# Nanobody mutations against dynein light chain roadblock-type 2

The target is dynein light chain roadblock-type 2 from Lepeophtheirus salmonis.

Target sequence: MLVEEMEEKFKRIVSHTRNEDVLGGLIIDEEGSVIKSTLDNKLTETYADFIAELVSNARKLFRNLDDDVTFFRYTTKKFNVMIALDKSFLFVVLTSSYLASNVN

Starting nanobody (both chains numbered sequentially): QVQLVESGGGLVQPGGSLRLSCAASGFTIGDAPTNWYRQVPGQGLEWVTSILIDGSTYYADSVKGRFTVSRDNPKSTVSLQMNSLKPEDTGVYYCMAVLGVASLDKHWGQGTQVTVSS

Computed backbone of the complex, before any changes:
Amino acid sequence: MLVEEMEEKFKRIVSHTRNEDVLGGLIIDEEGSVIKSTLDNKLTETYADFIAELVSNARKLFRNLDDDVTFFRYTTKKFNVMIALDKSFLFVVLTSSYLASNVN
Amino acid sequence: QVQLVESGGGLVQPGGSLRLSCAASGFTIGDAPTNWYRQVPGQGLEWVTSILIDGSTYYADSVKGRFTVSRDNPKSTVSLQMNSLKPEDTGVYYCMAVLGVASLDKHWGQGTQVTVSS
């Protein structure tokens, strides 16, 4: 749980974005406890709960097959969500898929 | 009334530097992720850099090491220091703030022209 290690992991995830708006990220443990977040509190709580549950379910399947999950990428209408799994931590980066909007 | 106004663009020789500013009004700049984009001739809109609510910064590979984004919350500004400029950096530079990240309420400035030419 070194701050330097956490920041470097975030930077590595961001370097693999697809030229998308970087909105923020968070680091959580496998139980959904928030270690660090750059998001507002409400969004942090929502994503922490959902992601911890999602990862737990995905890992359950693959660990029964003597395998494990290392990375997720989800795309929704509004967000791209990247989750890197490293040791007992989940590193989450959010980006926006709405890069070129006409805003007056 | 939310408003963003870019300034600091101009003509500069390759290898030169420019400092762009994005002045925000109608909201607290520190409460919104702020992004810089550029419209490069013959290409679409390209993400350049972001500064997040906690002050963390991220850069496109094409500008990493040459550009630095920063924020001055008391002055309600975000700045982009551009060093070692190349002709391919030519374009119209826009700042964009995201209010309500969950709603993706994007507010854009009008842009400032940067021209890198010998």

Every structure and binding change here is a computed prediction, not a measurement.

## Round 1

Q: The starting nanobody has no reliable placement, so its Ile53 (CDR2) and Met96 (CDR3) have no assignable contacts. Is predicted binding weaker or stronger with I53N/M96N?

A: Much stronger, making this the incumbent. Asn53 hydrogen-bonds to target Thr38's backbone and Asn96 to target Asp21. The amides probably supply polar anchors that hydrophobic side chains cannot, though neither is tested alone.

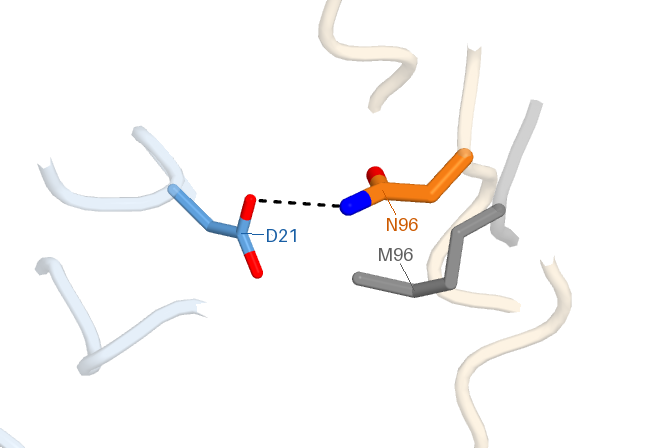
M96N beside target Asp21, with the old side chain gray, the new orange and target residues blue. Throughout, dashed lines are the polar contacts of just the one model drawn; only those that persist from model to model count as bonds in the text.

## Round 2

Q: N53P/N96M/S103R replaces both new asparagines and CDR3's Ser103, which grazes target Asn102. Does it cost any predicted binding?

A: Yes, a great deal, and no dependable pose remains. Neither proline nor methionine can donate those hydrogen bonds, a likely cause.

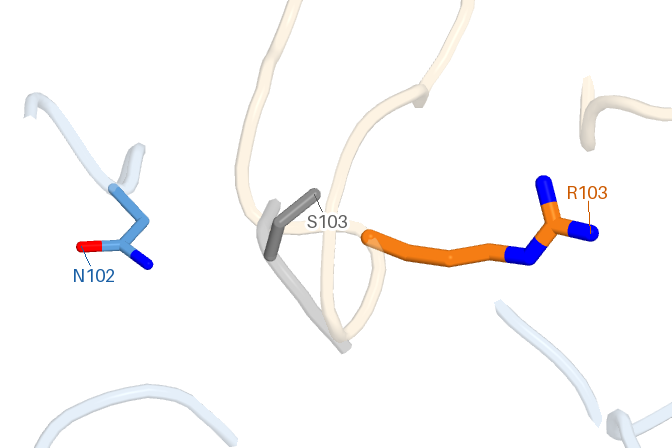
S103R near target Asn102, overlaid on the incumbent's pose.

## Round 3

Q: Binder Leu52 rests on target Val22, Leu23 and Gly24. Binder Leu104 lies against target Lys78, Phe79, Ala100 and Ser101, with a backbone bond to Asn102. With L52I/S103R/L104N, would predicted binding stay the same?

A: No, it would fall sharply. The variant cannot be placed confidently, so contacts offer no explanation.

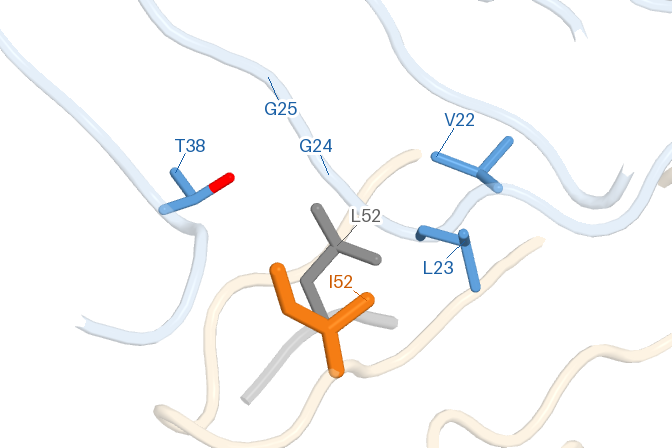
L52I among target Val22, Leu23, Gly24 and Thr38.

## Round 4

Q: Binder Asn35 (CDR1) meets target Asp21 and bonds to Val22's backbone. Binder Tyr58 (CDR2) covers target helix residues Phe10, Lys11 and Val14. Binder Lys106 (CDR3) salt-bridges target Asp21 and bonds to Ser96, Ser97 and Ala100. Is N35Y/Y58F/K106Y predicted weaker or stronger?

A: Far weaker, with no settled pose. Losing the positive charge while adding bulk around Asp21 may be responsible.

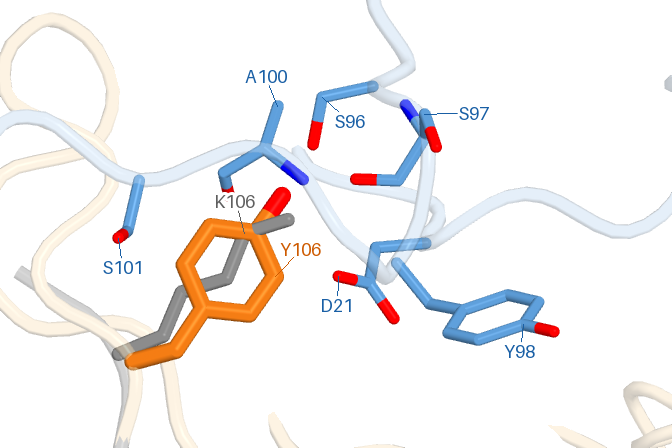
K106Y near target Asp21 and Ser96, overlaid on the incumbent's pose.

## Round 5

Q: N53G/T57A/L104Q changes the bond donor to target Thr38, a CDR2 threonine brushing target Lys11, and the leucine against target Phe79. Is there a predicted cost?

A: Yes, a large one, and placement becomes uncertain. Glycine cannot make the side-chain bond, which plausibly contributes.

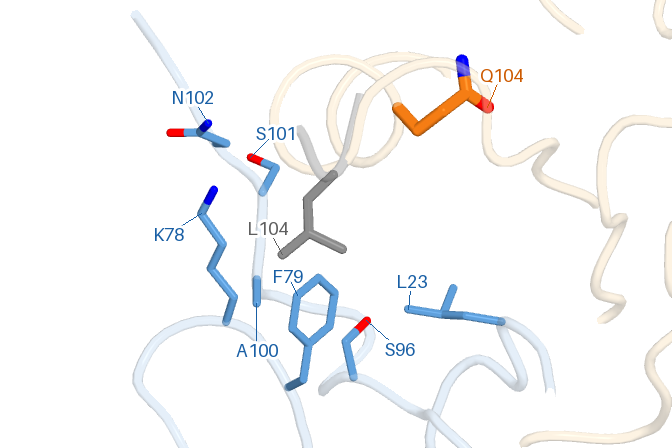
L104Q near target Lys78 and Phe79, overlaid on the incumbent's pose.

## Round 6

Q: Binder Ala102 touches target Leu43 and bonds through its backbone to target Lys78. Would Y58M/A102F/L104H, which also changes the helix and Phe79 contacts, leave predicted binding unchanged?

A: No, it would drop steeply, without a trustworthy pose. Phenylalanine may be too large for alanine's place, but the mutations cannot be separated.

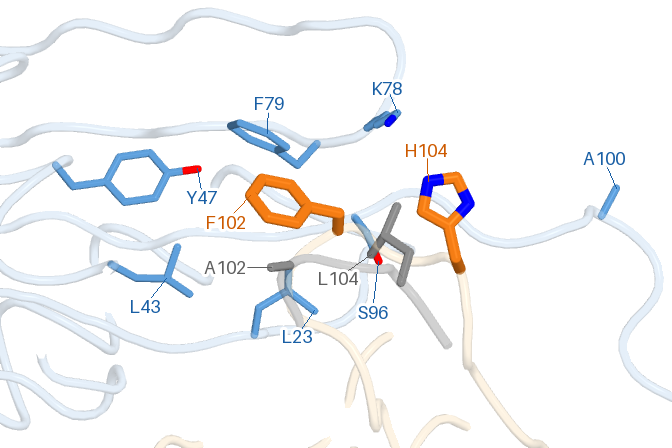
L104H/A102F near target Leu43, Lys78 and Phe79.

## Round 7

Q: Binder Ser50 (CDR2) sits on target Val22, which Asn35 also binds, while Leu104 meets target Lys78 and Phe79. Weaker or stronger in prediction: N35H/S50A/L104E?

A: Much weaker, with no clear pose. Histidine may not reproduce the amide's geometry, and glutamate could be costly to bury against Phe79.

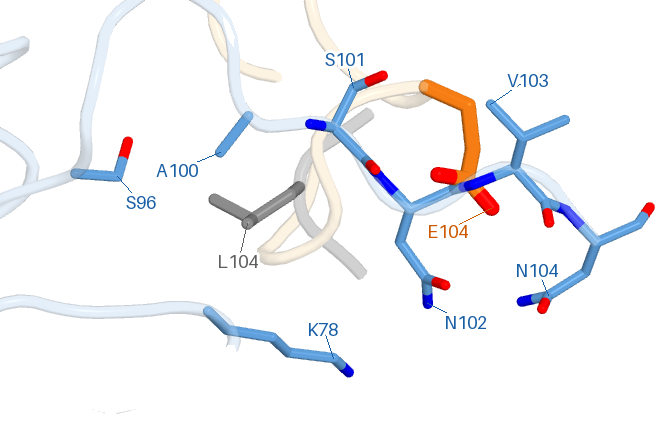
L104E near target Lys78 and Ser96, overlaid on the incumbent's pose.

## Round 8

Q: Binder Val98 (CDR3) contacts target Leu23, while Asn96 and Lys106 both engage target Asp21. Does N96M/V98I/K106R sacrifice predicted binding?

A: Yes, heavily, and the pose is unresolved. Two changes are conservative, so suspicion falls on Met96, common to the start and round 2.

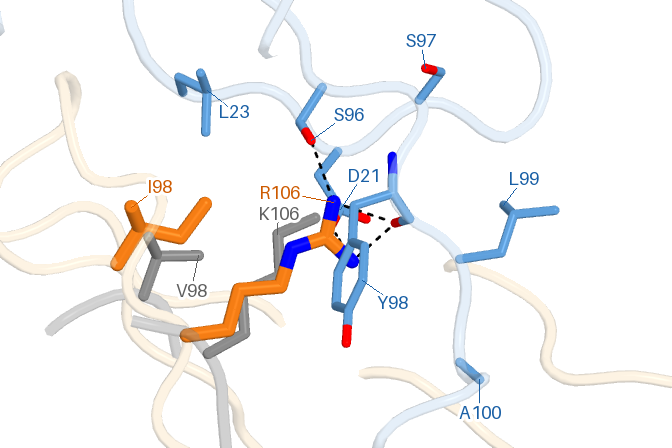
K106R/V98I near target Asp21 and Leu23.

## Round 9

Q: N53F/K106I swaps the binder's polar partners of target Thr38 and Asp21 for hydrophobic residues. Would predicted binding remain the same?

A: No, it would decrease greatly, leaving no credible pose. The likely reason is that neither side chain can hydrogen-bond or pair with a charge.

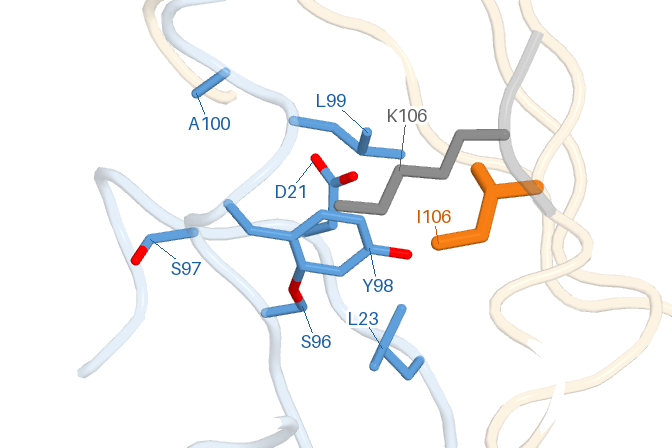
K106I near target Asp21 and Ser96.

## Round 10

Q: Binder Leu52 lies along target Val22 to Gly24, Gly100 (CDR3) has no lasting contact, and Leu104 packs by target Phe79. Is L52I/G100N/L104N predicted weaker or stronger?

A: Stronger, and it becomes the incumbent. Ile52 touches target Val22 and Thr38, and Asn104 bonds to target Ser96 and Lys78's backbone. Binder Asn35 gains a bond to target Asp21, while binder Val101 leaves target Leu43.

Asn100 makes no steady contact, yet round 3 differs only in having Gly100 and Arg103. Loop shape may therefore matter.

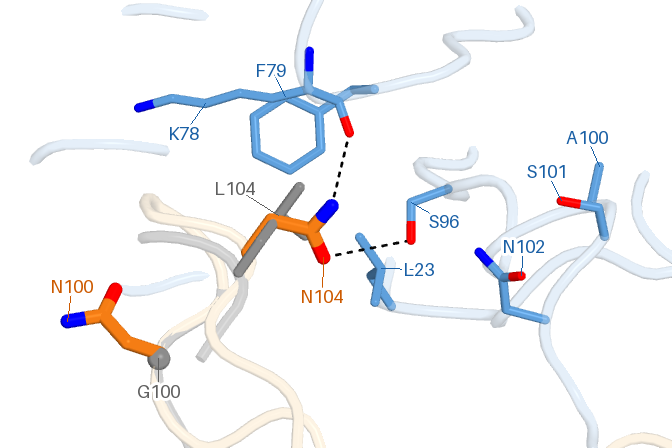
L104N/G100N near target Lys78, Phe79 and Ser96.

## Round 11

Q: Binder Pro33 (CDR1) leans on target Leu23, and Tyr58 now reaches target Val22 as well as the helix. Does P33V/Y58W cost predicted binding?

A: Yes, severely, and no firm pose emerges. Tryptophan may crowd the helix, or CDR1 may need proline's rigidity.

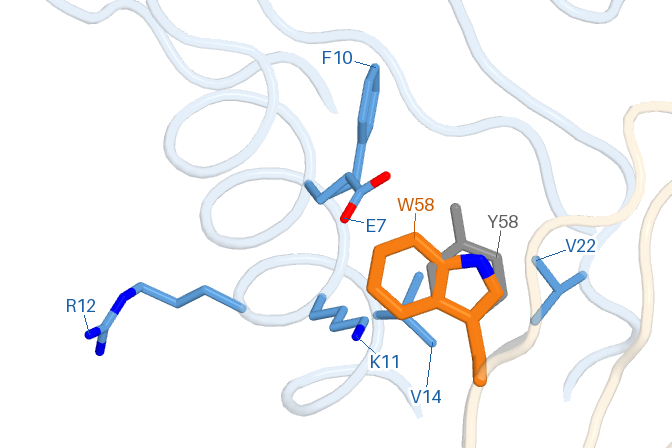
Y58W near target Phe10, Lys11 and Val14, overlaid on the incumbent's pose.

## Round 12

Q: P33G/T57D/N96D alters the binder's contacts with target Leu23, Lys11 and Asp21, respectively. Would predicted binding hold steady?

A: No, it would fall a long way, with placement in doubt. Asp96 probably repels target Asp21 where asparagine donated a bond, and glycine gives up packing.

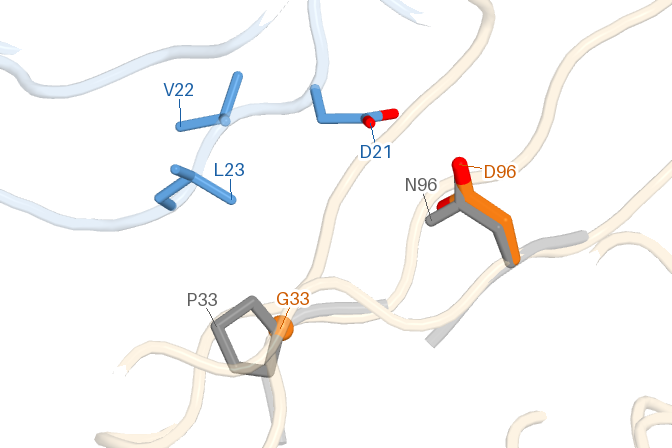
P33G/N96D near target Asp21 and Leu23, overlaid on the incumbent's pose.

## Round 13

Q: Binder Asp54 (CDR2) salt-bridges target Lys36 and, like Ile52, touches target Thr38. Weaker or stronger in prediction: I52T/D54Y?

A: Far weaker, lacking a reliable pose. Tyrosine removes the charge pair and threonine offers target Val22 less hydrophobic surface; either could matter.

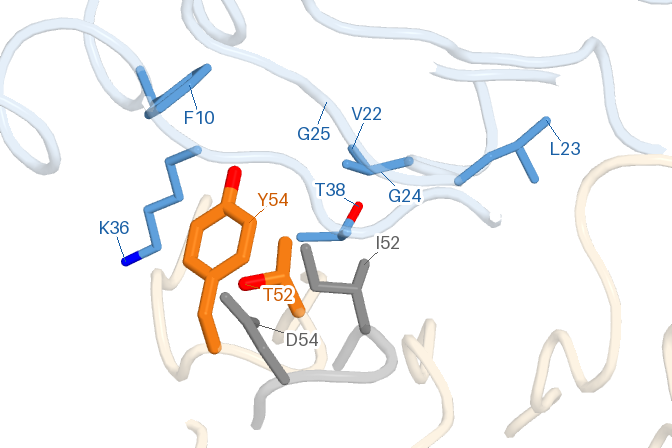
D54Y/I52T near target Val22, Lys36 and Thr38.

## Round 14

Q: Binder Tyr58 spans target Phe10, Lys11, Val14 and Val22, and Val101 (CDR3) meets target Leu23. Does Y58V/V101M carry a predicted cost?

A: Yes, a large one. Val58 keeps only target Lys11 and Val14, though Ile52 picks up target Phe10. Met101 trades target Leu23 for Leu39 and Leu43. Valine seems too small to replace the ring.

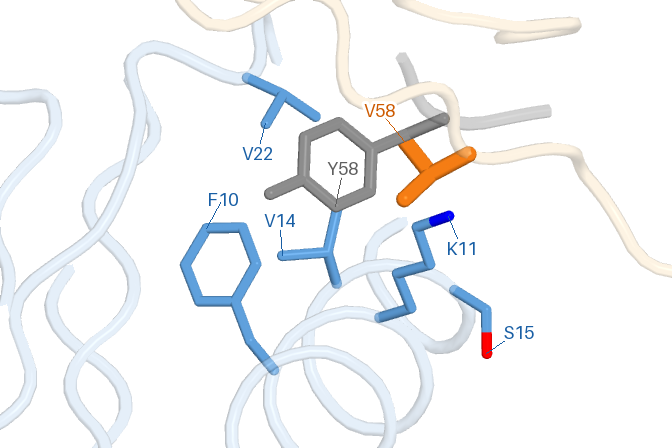
Y58V near target Phe10, Lys11, Val14 and Val22.

## Round 15

Q: Binder Ser103 skims target Lys78, Asn104 bonds to target Lys78 and Ser96, and Lys106 pairs with target Asp21. Would predicted binding be unchanged with S103R/N104L/K106R?

A: No, it would increase, giving a new incumbent. Arg103's backbone bonds to target Asn102, and Leu104 packs against target Lys78, Phe79 and Ser96. Arg106 keeps lysine's polar links and adds target Tyr98 and Ala100's backbone.

Binder Val101 gains target Leu43 and Phe79, while Ile52 and Asn53 lose packing on target Thr38, and Tyr37 loses its bond to target Glu20. Better CDR3 packing may outweigh those losses. Both arginines appeared in earlier setbacks, so context evidently counts.

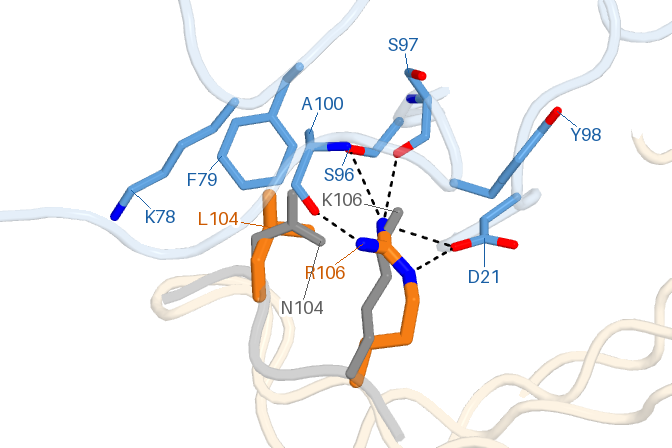
K106R/N104L near target Asp21, Phe79 and Tyr98.

## Round 16

Q: Binder Asn35 bonds to target Asp21 and Val22, Thr57 brushes target Lys11, and Leu104 covers target Phe79. Is N35K/T57A/L104T predicted weaker or stronger?

A: Much weaker, with no convincing pose. Lysine complements Asp21's charge but, like tyrosine and histidine, may not fit a site suited to a short amide.

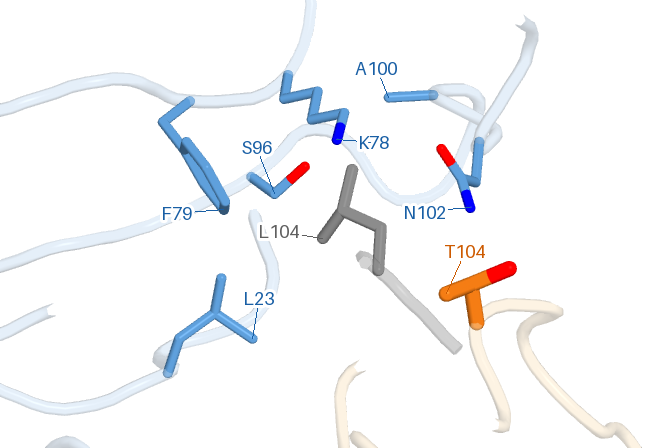
L104T near target Lys78 and Phe79, overlaid on the incumbent's pose.

## Round 17

Q: Binder Val101 nestles among target Leu23, Leu43 and Phe79, Arg103's backbone holds target Asn102, and Asn35 holds target Asp21. Is predicted binding lost with N35Y/V101Y/R103F?

A: Yes, by a wide margin, and the pose is undetermined. Rings at positions 35 and 101 plausibly overfill tight spaces.

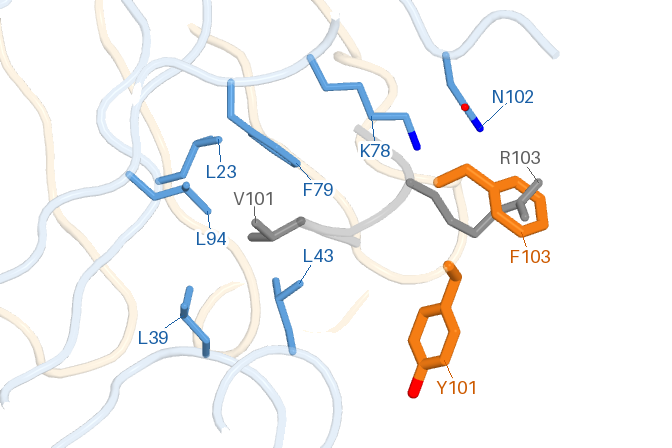
R103F/V101Y near target Leu23, Leu43, Phe79 and Asn102, overlaid on the incumbent's pose.

## Round 18

Q: I52L/Y58S/L104P changes the binder residues packed on target Val22, the Phe10 helix and Phe79, respectively. Would predicted binding stay level?

A: No, it would decline sharply, and the pose shifts. Leu52 spreads over target Val14 and Val22 to Gly24, Ser58 bonds to the backbones of target Val14 and Thr17, and Pro104 has no stable contact. Binder Trp47 and Ser50 gain contacts, but Asn35 releases target Asp21 and Val22. The new contacts apparently cannot replace the lost anchors.

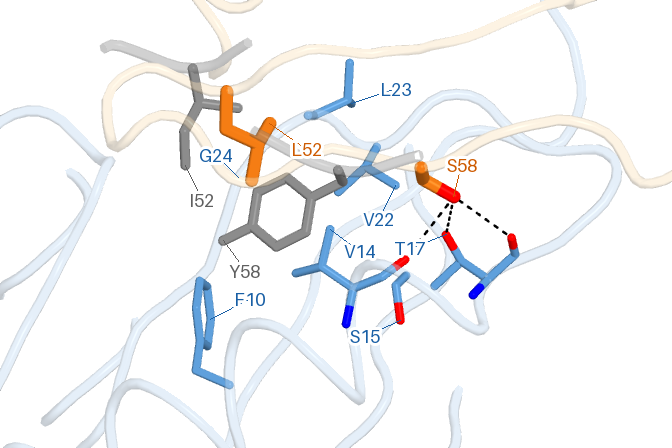
Y58S/I52L near target Val14, Thr17 and Val22.

## What this target wants

The best design comes from round 15. It carries L52I/I53N/M96N/G100N/S103R/K106R relative to the start, with far stronger predicted binding and a confident modelled interface.

Final sequence: QVQLVESGGGLVQPGGSLRLSCAASGFTIGDAPTNWYRQVPGQGLEWVTSIINDGSTYYADSVKGRFTVSRDNPKSTVSLQMNSLKPEDTGVYYCNAVLNVARLDRHWGQGTQVTVSS

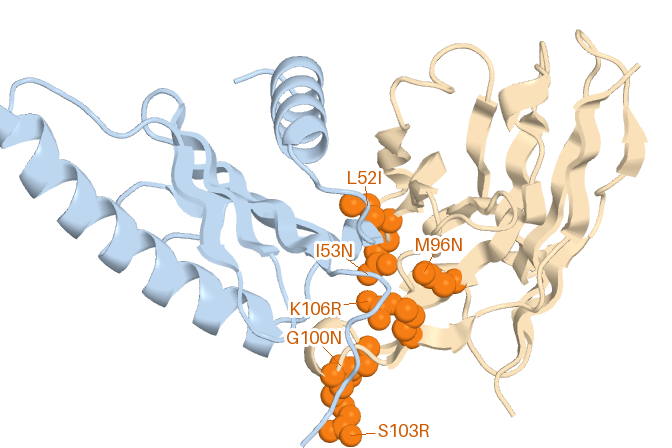
The final complex, with the target pale blue, the binder pale orange and changed side chains as orange spheres.

The predictions favor surrounding target Asp21 with hydrogen-bond donors and a positive charge: binder Asn35, Asn96, Arg106 (or lysine) and framework Tyr37. They also favor binder Asn53 at target Thr38's backbone and Asp54 opposite target Lys36.

For packing, they favor binder Tyr58 on the target's Phe10 helix, isoleucine or leucine at 52 on target Val22, and compact Pro33, Val98, Val101 and Ala102 around target Leu23 and Leu43. Binder position 104 accepts leucine or asparagine, depending on context. Framework Leu45, Trp47 and Trp108 add contacts around target Asn19 and Tyr98.

The predictions disfavor larger residues at binder positions 35, 101 and 102, hydrophobic replacements at 53, 96 and 106, an acid at 96, and replacing Tyr58. Since every round combines mutations, these preferences remain inferences.